# Mutating a nanobody against an ETC complex I subunit-like protein

The target was an ETC complex I subunit-like protein from Hyphomicrobiales.

Target sequence, possibly one domain of the protein: MHAELNKPARLQYWSANREASERDAIDFETLDDAVAFAMTQKPGNKDIAWVRTESGETLTPEKLAALWEITRMRQ

Starting nanobody, numbered sequentially along its chain: EVQLVESGGGLVQPGGSLRLSCAASGGTSTKYTMGWFRQAPGKEREFVAAIDVALVITAYADSVKGRFTISADNSKNTAYLQMNSLKPEDTAVYYCAKREVGLGKDWGQGTLVTVSS

All structures and binding effects here were computed, not measured, and may be mistaken.

## 1. Alanine in place of Ile57

With alanine in place of Ile57 in CDR2, the nanobody was predicted to bind worse than the starting sequence. Isoleucine had rested against the target's Met1, Lys63 and Ile70, whereas alanine hardly reached the target. The neighboring binder residues Val56 and Thr58 also lost backbone hydrogen bonds to target Met1 and Ala3, respectively, suggesting that the larger hydrophobic side chain helped seat this whole stretch.

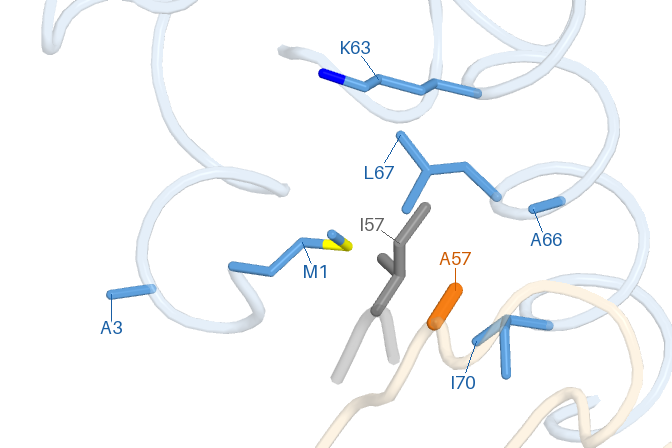
Alanine (orange) in place of Ile57 (gray), with target residues in blue, including Met1, Lys63 and Ile70. Only one of the repeated predictions is pictured each time, with dashes for its possible hydrogen bonds; the text counts only contacts that most of the models share.

## 2. Tryptophan in place of Thr33, tyrosine in place of Lys105

Tryptophan in place of Thr33 in CDR1, together with tyrosine in place of Lys105 in CDR3, made predicted binding far weaker. Threonine had lain against target Ile70 and Met73, and lysine had hydrogen-bonded to the target backbone at Met73 and Gln75. The new complex could not be modelled reliably. Either ring might have crowded the target helix, but their effects could not be separated.

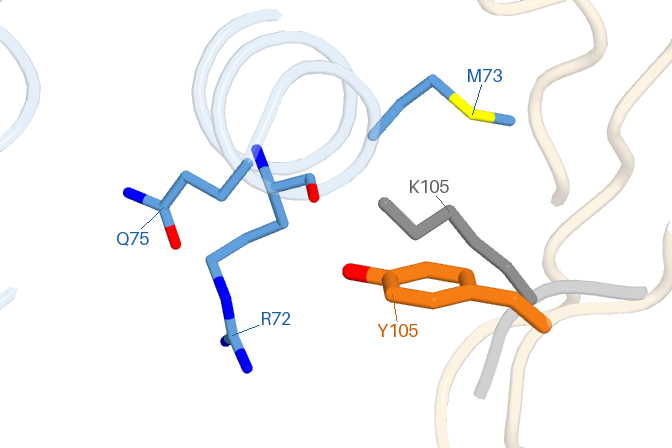
Tyrosine in place of Lys105, overlaid on the parent's pose beside target Arg72, Met73 and Gln75.

## 3. Alanine in place of Thr58

Predicted binding was essentially unchanged with alanine in place of Thr58 in CDR2, and the parent sequence was retained. Threonine's side-chain hydrogen bond to the backbone of target Met1 disappeared, while the backbone-to-backbone bonds with Met1 and Ala3 survived. The hydroxyl therefore seemed dispensable, as main-chain pairing does not require it.

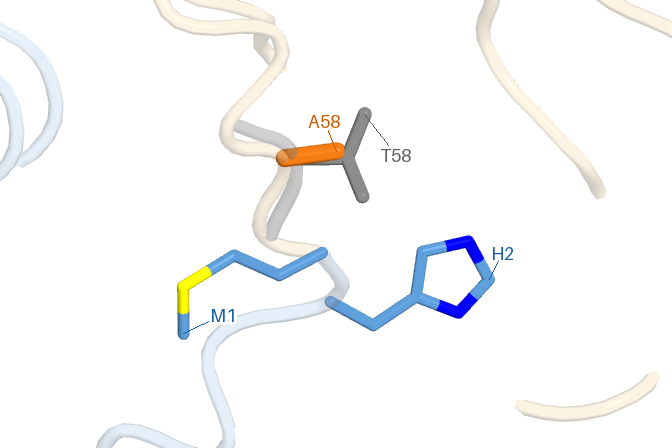
Alanine in place of Thr58, near target Met1 and His2.

## 4. Leucine in place of Asp52, glycine in place of Ala97

A design with leucine in place of Asp52 in CDR2 and glycine in place of Ala97 in CDR3 was expected to be a much weaker binder. Aspartate had contacted target Ala66 and Ile70, and alanine had touched target Met73. No dependable binding arrangement emerged. Leucine may have fitted poorly, or glycine may have removed useful packing and loosened the base of CDR3.

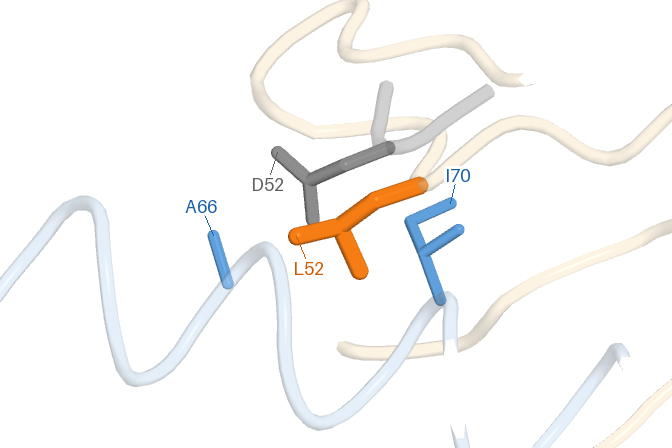
Leucine in place of Asp52, with target Ala66 and Ile70.

## 5. Histidine in place of Thr33

Histidine in place of Thr33 gave a design predicted to bind far worse. The small threonine had nestled against target Ile70 and Met73, and with histidine the nanobody could not be placed with confidence. This lone mutation suggested that the site had little room for a ring, which also fitted the tryptophan result in design 2.

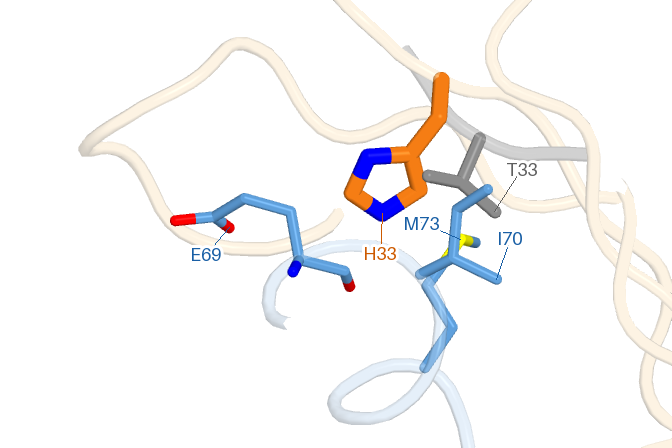
Histidine in place of Thr33, with target Glu69, Ile70 and Met73.

## 6. Aspartate in place of Lys105

With aspartate in place of Lys105, predicted binding was much weaker. Lysine had lain along target Met73 and donated hydrogen bonds to the backbone of Met73 and Gln75. Aspartate is shorter, negatively charged and unable to donate those bonds. That mismatch was a plausible cause, although the modelled complex was too uncertain to show new contacts.

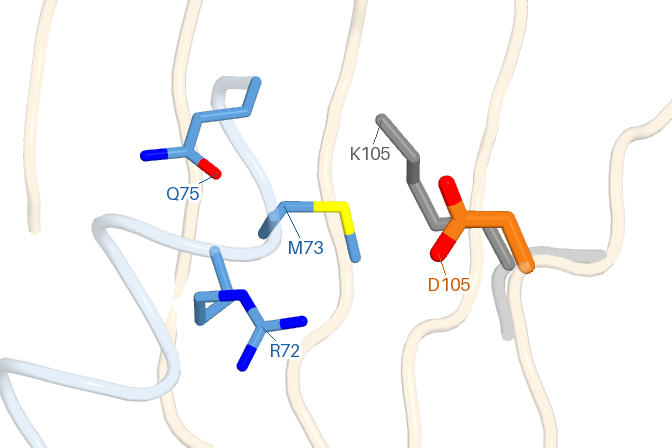
Aspartate in place of Lys105, overlaid on the parent's pose near target Arg72, Met73 and Gln75.

## 7. Phenylalanine in place of Ser29, alanine in place of Asp52

The design carrying phenylalanine in place of Ser29 in CDR1 and alanine in place of Asp52 was predicted to bind better, and it became the parent sequence. Position 29 made no lasting target contact before or after. Alanine kept aspartate's contact with target Ile70 but drew back from Ala66. The binder's Thr33, Ala50 and Ile57 gained packing against target Glu69, Ile70 and Leu67, respectively.

Removing a charge from beside a hydrophobic patch may have let the helix settle closer, since burying a carboxylate costs it favorable contacts with water. Neither mutation was tested alone, however, so the gain belonged to the pair.

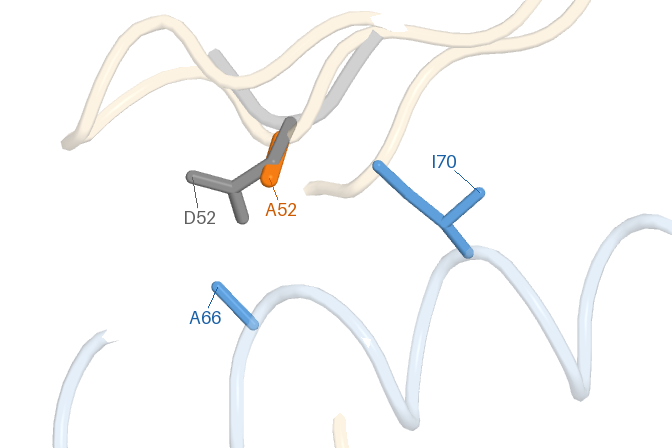
Alanine in place of Asp52, beside target Ala66 and Ile70.

## 8. Tyrosine in place of Thr58

Tyrosine in place of Thr58 made predicted binding stronger and was carried forward in the parent sequence. It preserved the backbone hydrogen bonds to target Met1 and Ala3, and traded threonine's side-chain bond for packing against Met1 and His2. The binder's Lys65 also came against target His2. The broad aromatic ring appeared to give the target's first residues a surface that neither threonine nor alanine could offer.

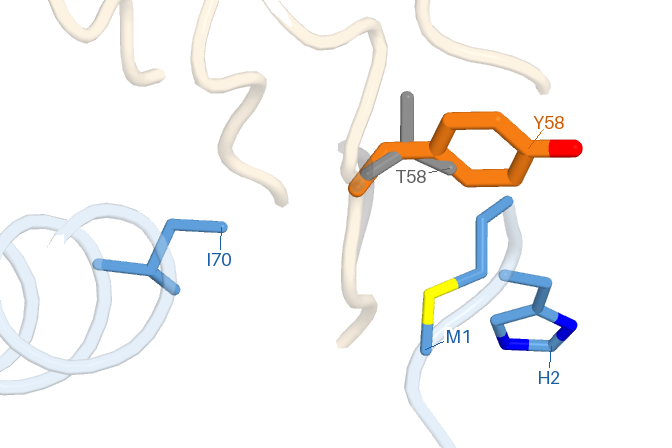
Tyrosine in place of Thr58, with target Met1, His2 and Ile70.

## 9. Glutamate in place of Tyr58

With glutamate in place of Tyr58, the nanobody was expected to be a weaker binder than its new parent. Glutamate kept the backbone pairing, touched target His2 and even hydrogen-bonded to it. However, it no longer lay against target Met1, and the binder's Lys65 lost contact with His2. The added polar bond apparently did not repay the lost packing.

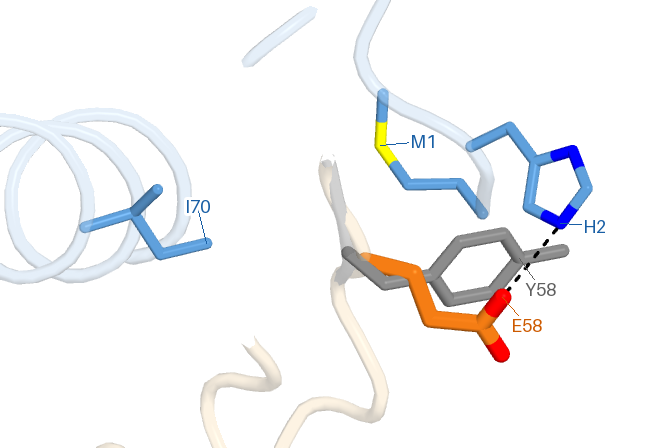
Glutamate in place of Tyr58, with target Met1, His2 and Ile70.

## 10. Arginine in place of both Ala52 and Lys98

Predicted binding weakened with arginine in place of Ala52 and arginine in place of Lys98 in CDR3. In this parent, Ala52 only grazed target Ala66 and Ile70. Arginine pressed against both, while the binder's Thr33 lost contact with target Glu69. Position 98 merely brushed target Met73 either way. Returning a charge to the hydrophobic patch may have been costly, though the mutation at 98 could have contributed.

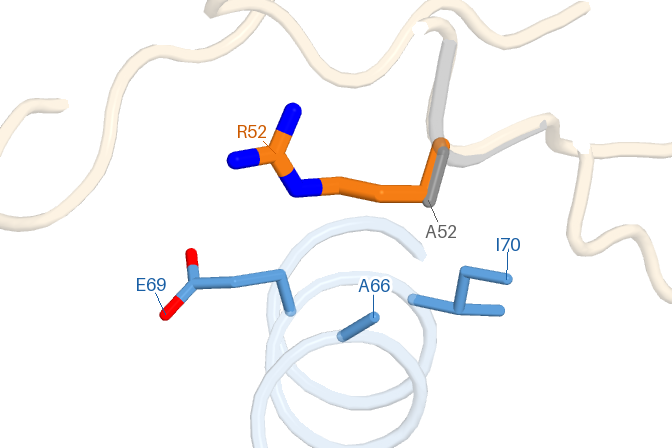
Arginine in place of Ala52, near target Ala66, Glu69 and Ile70.

## 11. Arginine in place of both Tyr58 and Lys105

Arginine in place of Tyr58, combined with arginine in place of Lys105, yielded a design predicted to bind worse. Arg58 held the backbone pairing but gave up the packing against target Met1 and His2. Arg105 reproduced lysine's contacts with target Met73 and Gln75. The missing ring was thus the likelier explanation, although this design did not isolate it.

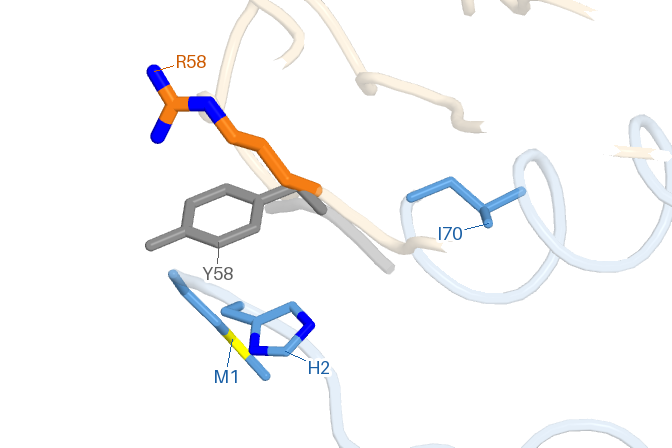
Arginine in place of Tyr58, with target Met1, His2 and Ile70.

## 12. Threonine in place of Tyr58, proline in place of Val101

Threonine in place of Tyr58 and proline in place of Val101 in CDR3 together led to weaker predicted binding. Threonine regained its bond to the backbone of target Met1 but lacked the ring's packing, and the binder's Asp62 and Lys65 lost their respective contacts with target Asn6 and His2. Proline touched target Glu69, as valine had. The result fitted a reversal of design 8, leaving proline's own effect unknown.

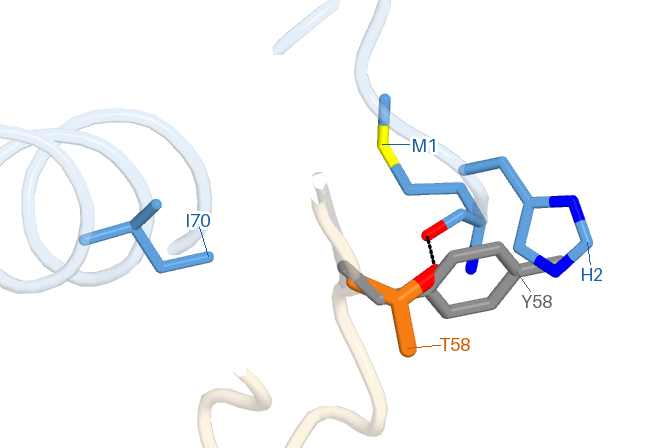
Threonine in place of Tyr58, with target Met1, His2 and Ile70.

## 13. Tyrosine in place of Gly35, valine in place of Ala97

With tyrosine in place of Gly35 in CDR1 and valine in place of Ala97, the design was expected to be a far weaker binder. Both original residues sat by target Met73, glycine just within reach and alanine in closer contact. No reliable complex was obtained. Both mutations added bulk, which may have filled the space the methionine needed.

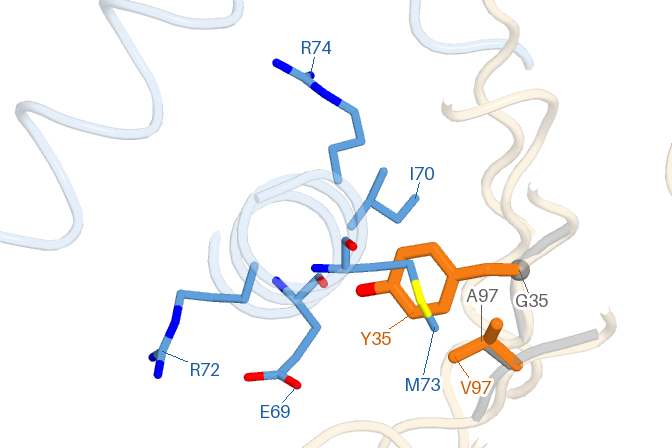
Tyrosine in place of Gly35 and valine in place of Ala97, overlaid on the parent's pose near target Ile70, Met73 and Arg74.

## 14. Asparagine in place of Gly35, isoleucine in place of Tyr58

The nanobody with asparagine in place of Gly35 and isoleucine in place of Tyr58 was predicted to bind much worse. Its position on the target was uncertain, so only the old contacts offered clues. Asparagine may have crowded target Met73, and isoleucine removed the ring that met target Met1 and His2. Other replacements at 58 had all left a defined complex, casting suspicion on position 35 without settling the matter.

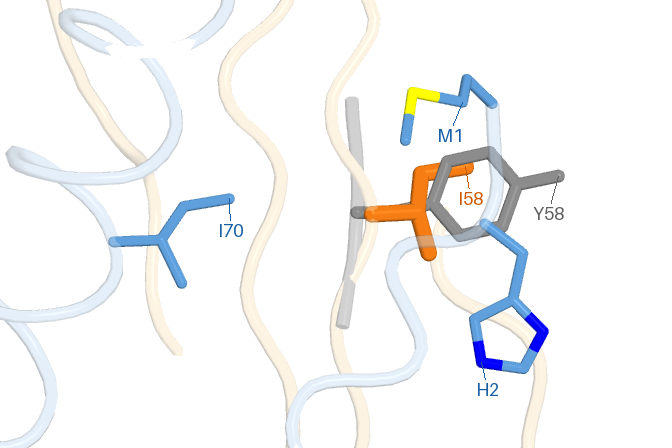
Isoleucine in place of Tyr58, overlaid on the parent's pose with target Met1, His2 and Ile70.

## 15. Aspartate in place of Ala59, glutamine in place of Arg99

Aspartate in place of Ala59 in CDR2, paired with glutamine in place of Arg99 in CDR3, made predicted binding far weaker. Aspartate exchanged alanine's contact with target Leu5 for a salt bridge to target Arg74. Glutamine replaced arginine's salt bridge to target Glu69 with hydrogen bonds and removed a positive charge near target Arg72.

Despite some new contacts elsewhere, the binder's Thr33 and Ala50 both came away from target Ile70, and its Asp62 lost the bond to target Asn6. The original packing and charge pairing seemed worth more than their replacements, though neither mutation could be blamed alone.

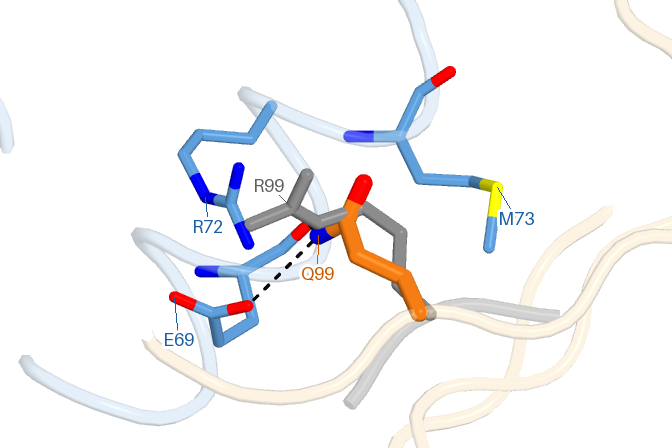
Glutamine in place of Arg99, with target Glu69, Arg72 and Met73.

## 16. Serine in place of Thr30

Serine in place of Thr30 in CDR1 left predicted binding about the same and was not kept. Neither residue made persistent contact with the target, consistent with a conservative change outside the interface.

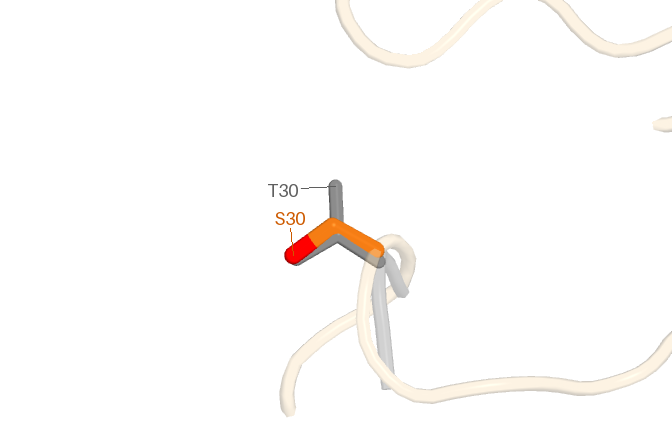
Serine in place of Thr30, with no target residue near enough to be drawn.

## The best design

The best design was design 8, carrying phenylalanine in place of Ser29, alanine in place of Asp52 and tyrosine in place of Thr58. It was predicted to bind far better than the starting nanobody, and its interface was modelled with moderate confidence.

Final sequence: EVQLVESGGGLVQPGGSLRLSCAASGGTFTKYTMGWFRQAPGKEREFVAAIAVALVIYAYADSVKGRFTISADNSKNTAYLQMNSLKPEDTAVYYCAKREVGLGKDWGQGTLVTVSS

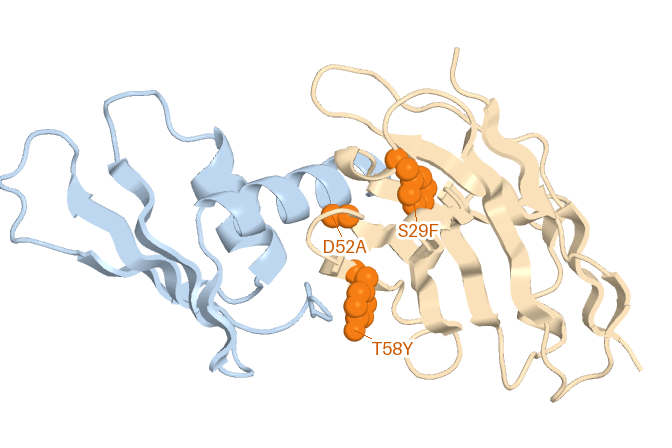
The final complex, with the target pale blue, the binder pale orange and the side chains that differ from the start as orange spheres.

## What the predictions favored

The predictions favored a binder that held both the target's opening loop and its last helix. At the loop, binder positions 56 and 58 supplied backbone hydrogen bonds, and tyrosine was the best side chain tried at 58, covering target Met1 and His2. Binder position 57 favored a substantial hydrophobic side chain over alanine, while Ala59 offered a small nonpolar contact to target Leu5.

Along the helix, target Ile70 and Met73 appeared to suit small, uncharged binder residues: Thr33, Gly35, Ala50, Ala52 and Ala97. The framework's Phe37 and Phe47 added packing against target Met73 and Arg74. Long, positive side chains completed the interface, with binder Arg99 pairing with target Glu69 and binder Lys105 reaching the backbone at the target's end.

The clearest things to avoid were a ring at binder position 33, an acid at 105 or in place of Tyr58, and trimming Ile57. Paired mutations argued more tentatively against bulk at 35 and 97, a large or charged residue at 52, and giving up the contacts of Ala59 and Arg99 for new polar ones.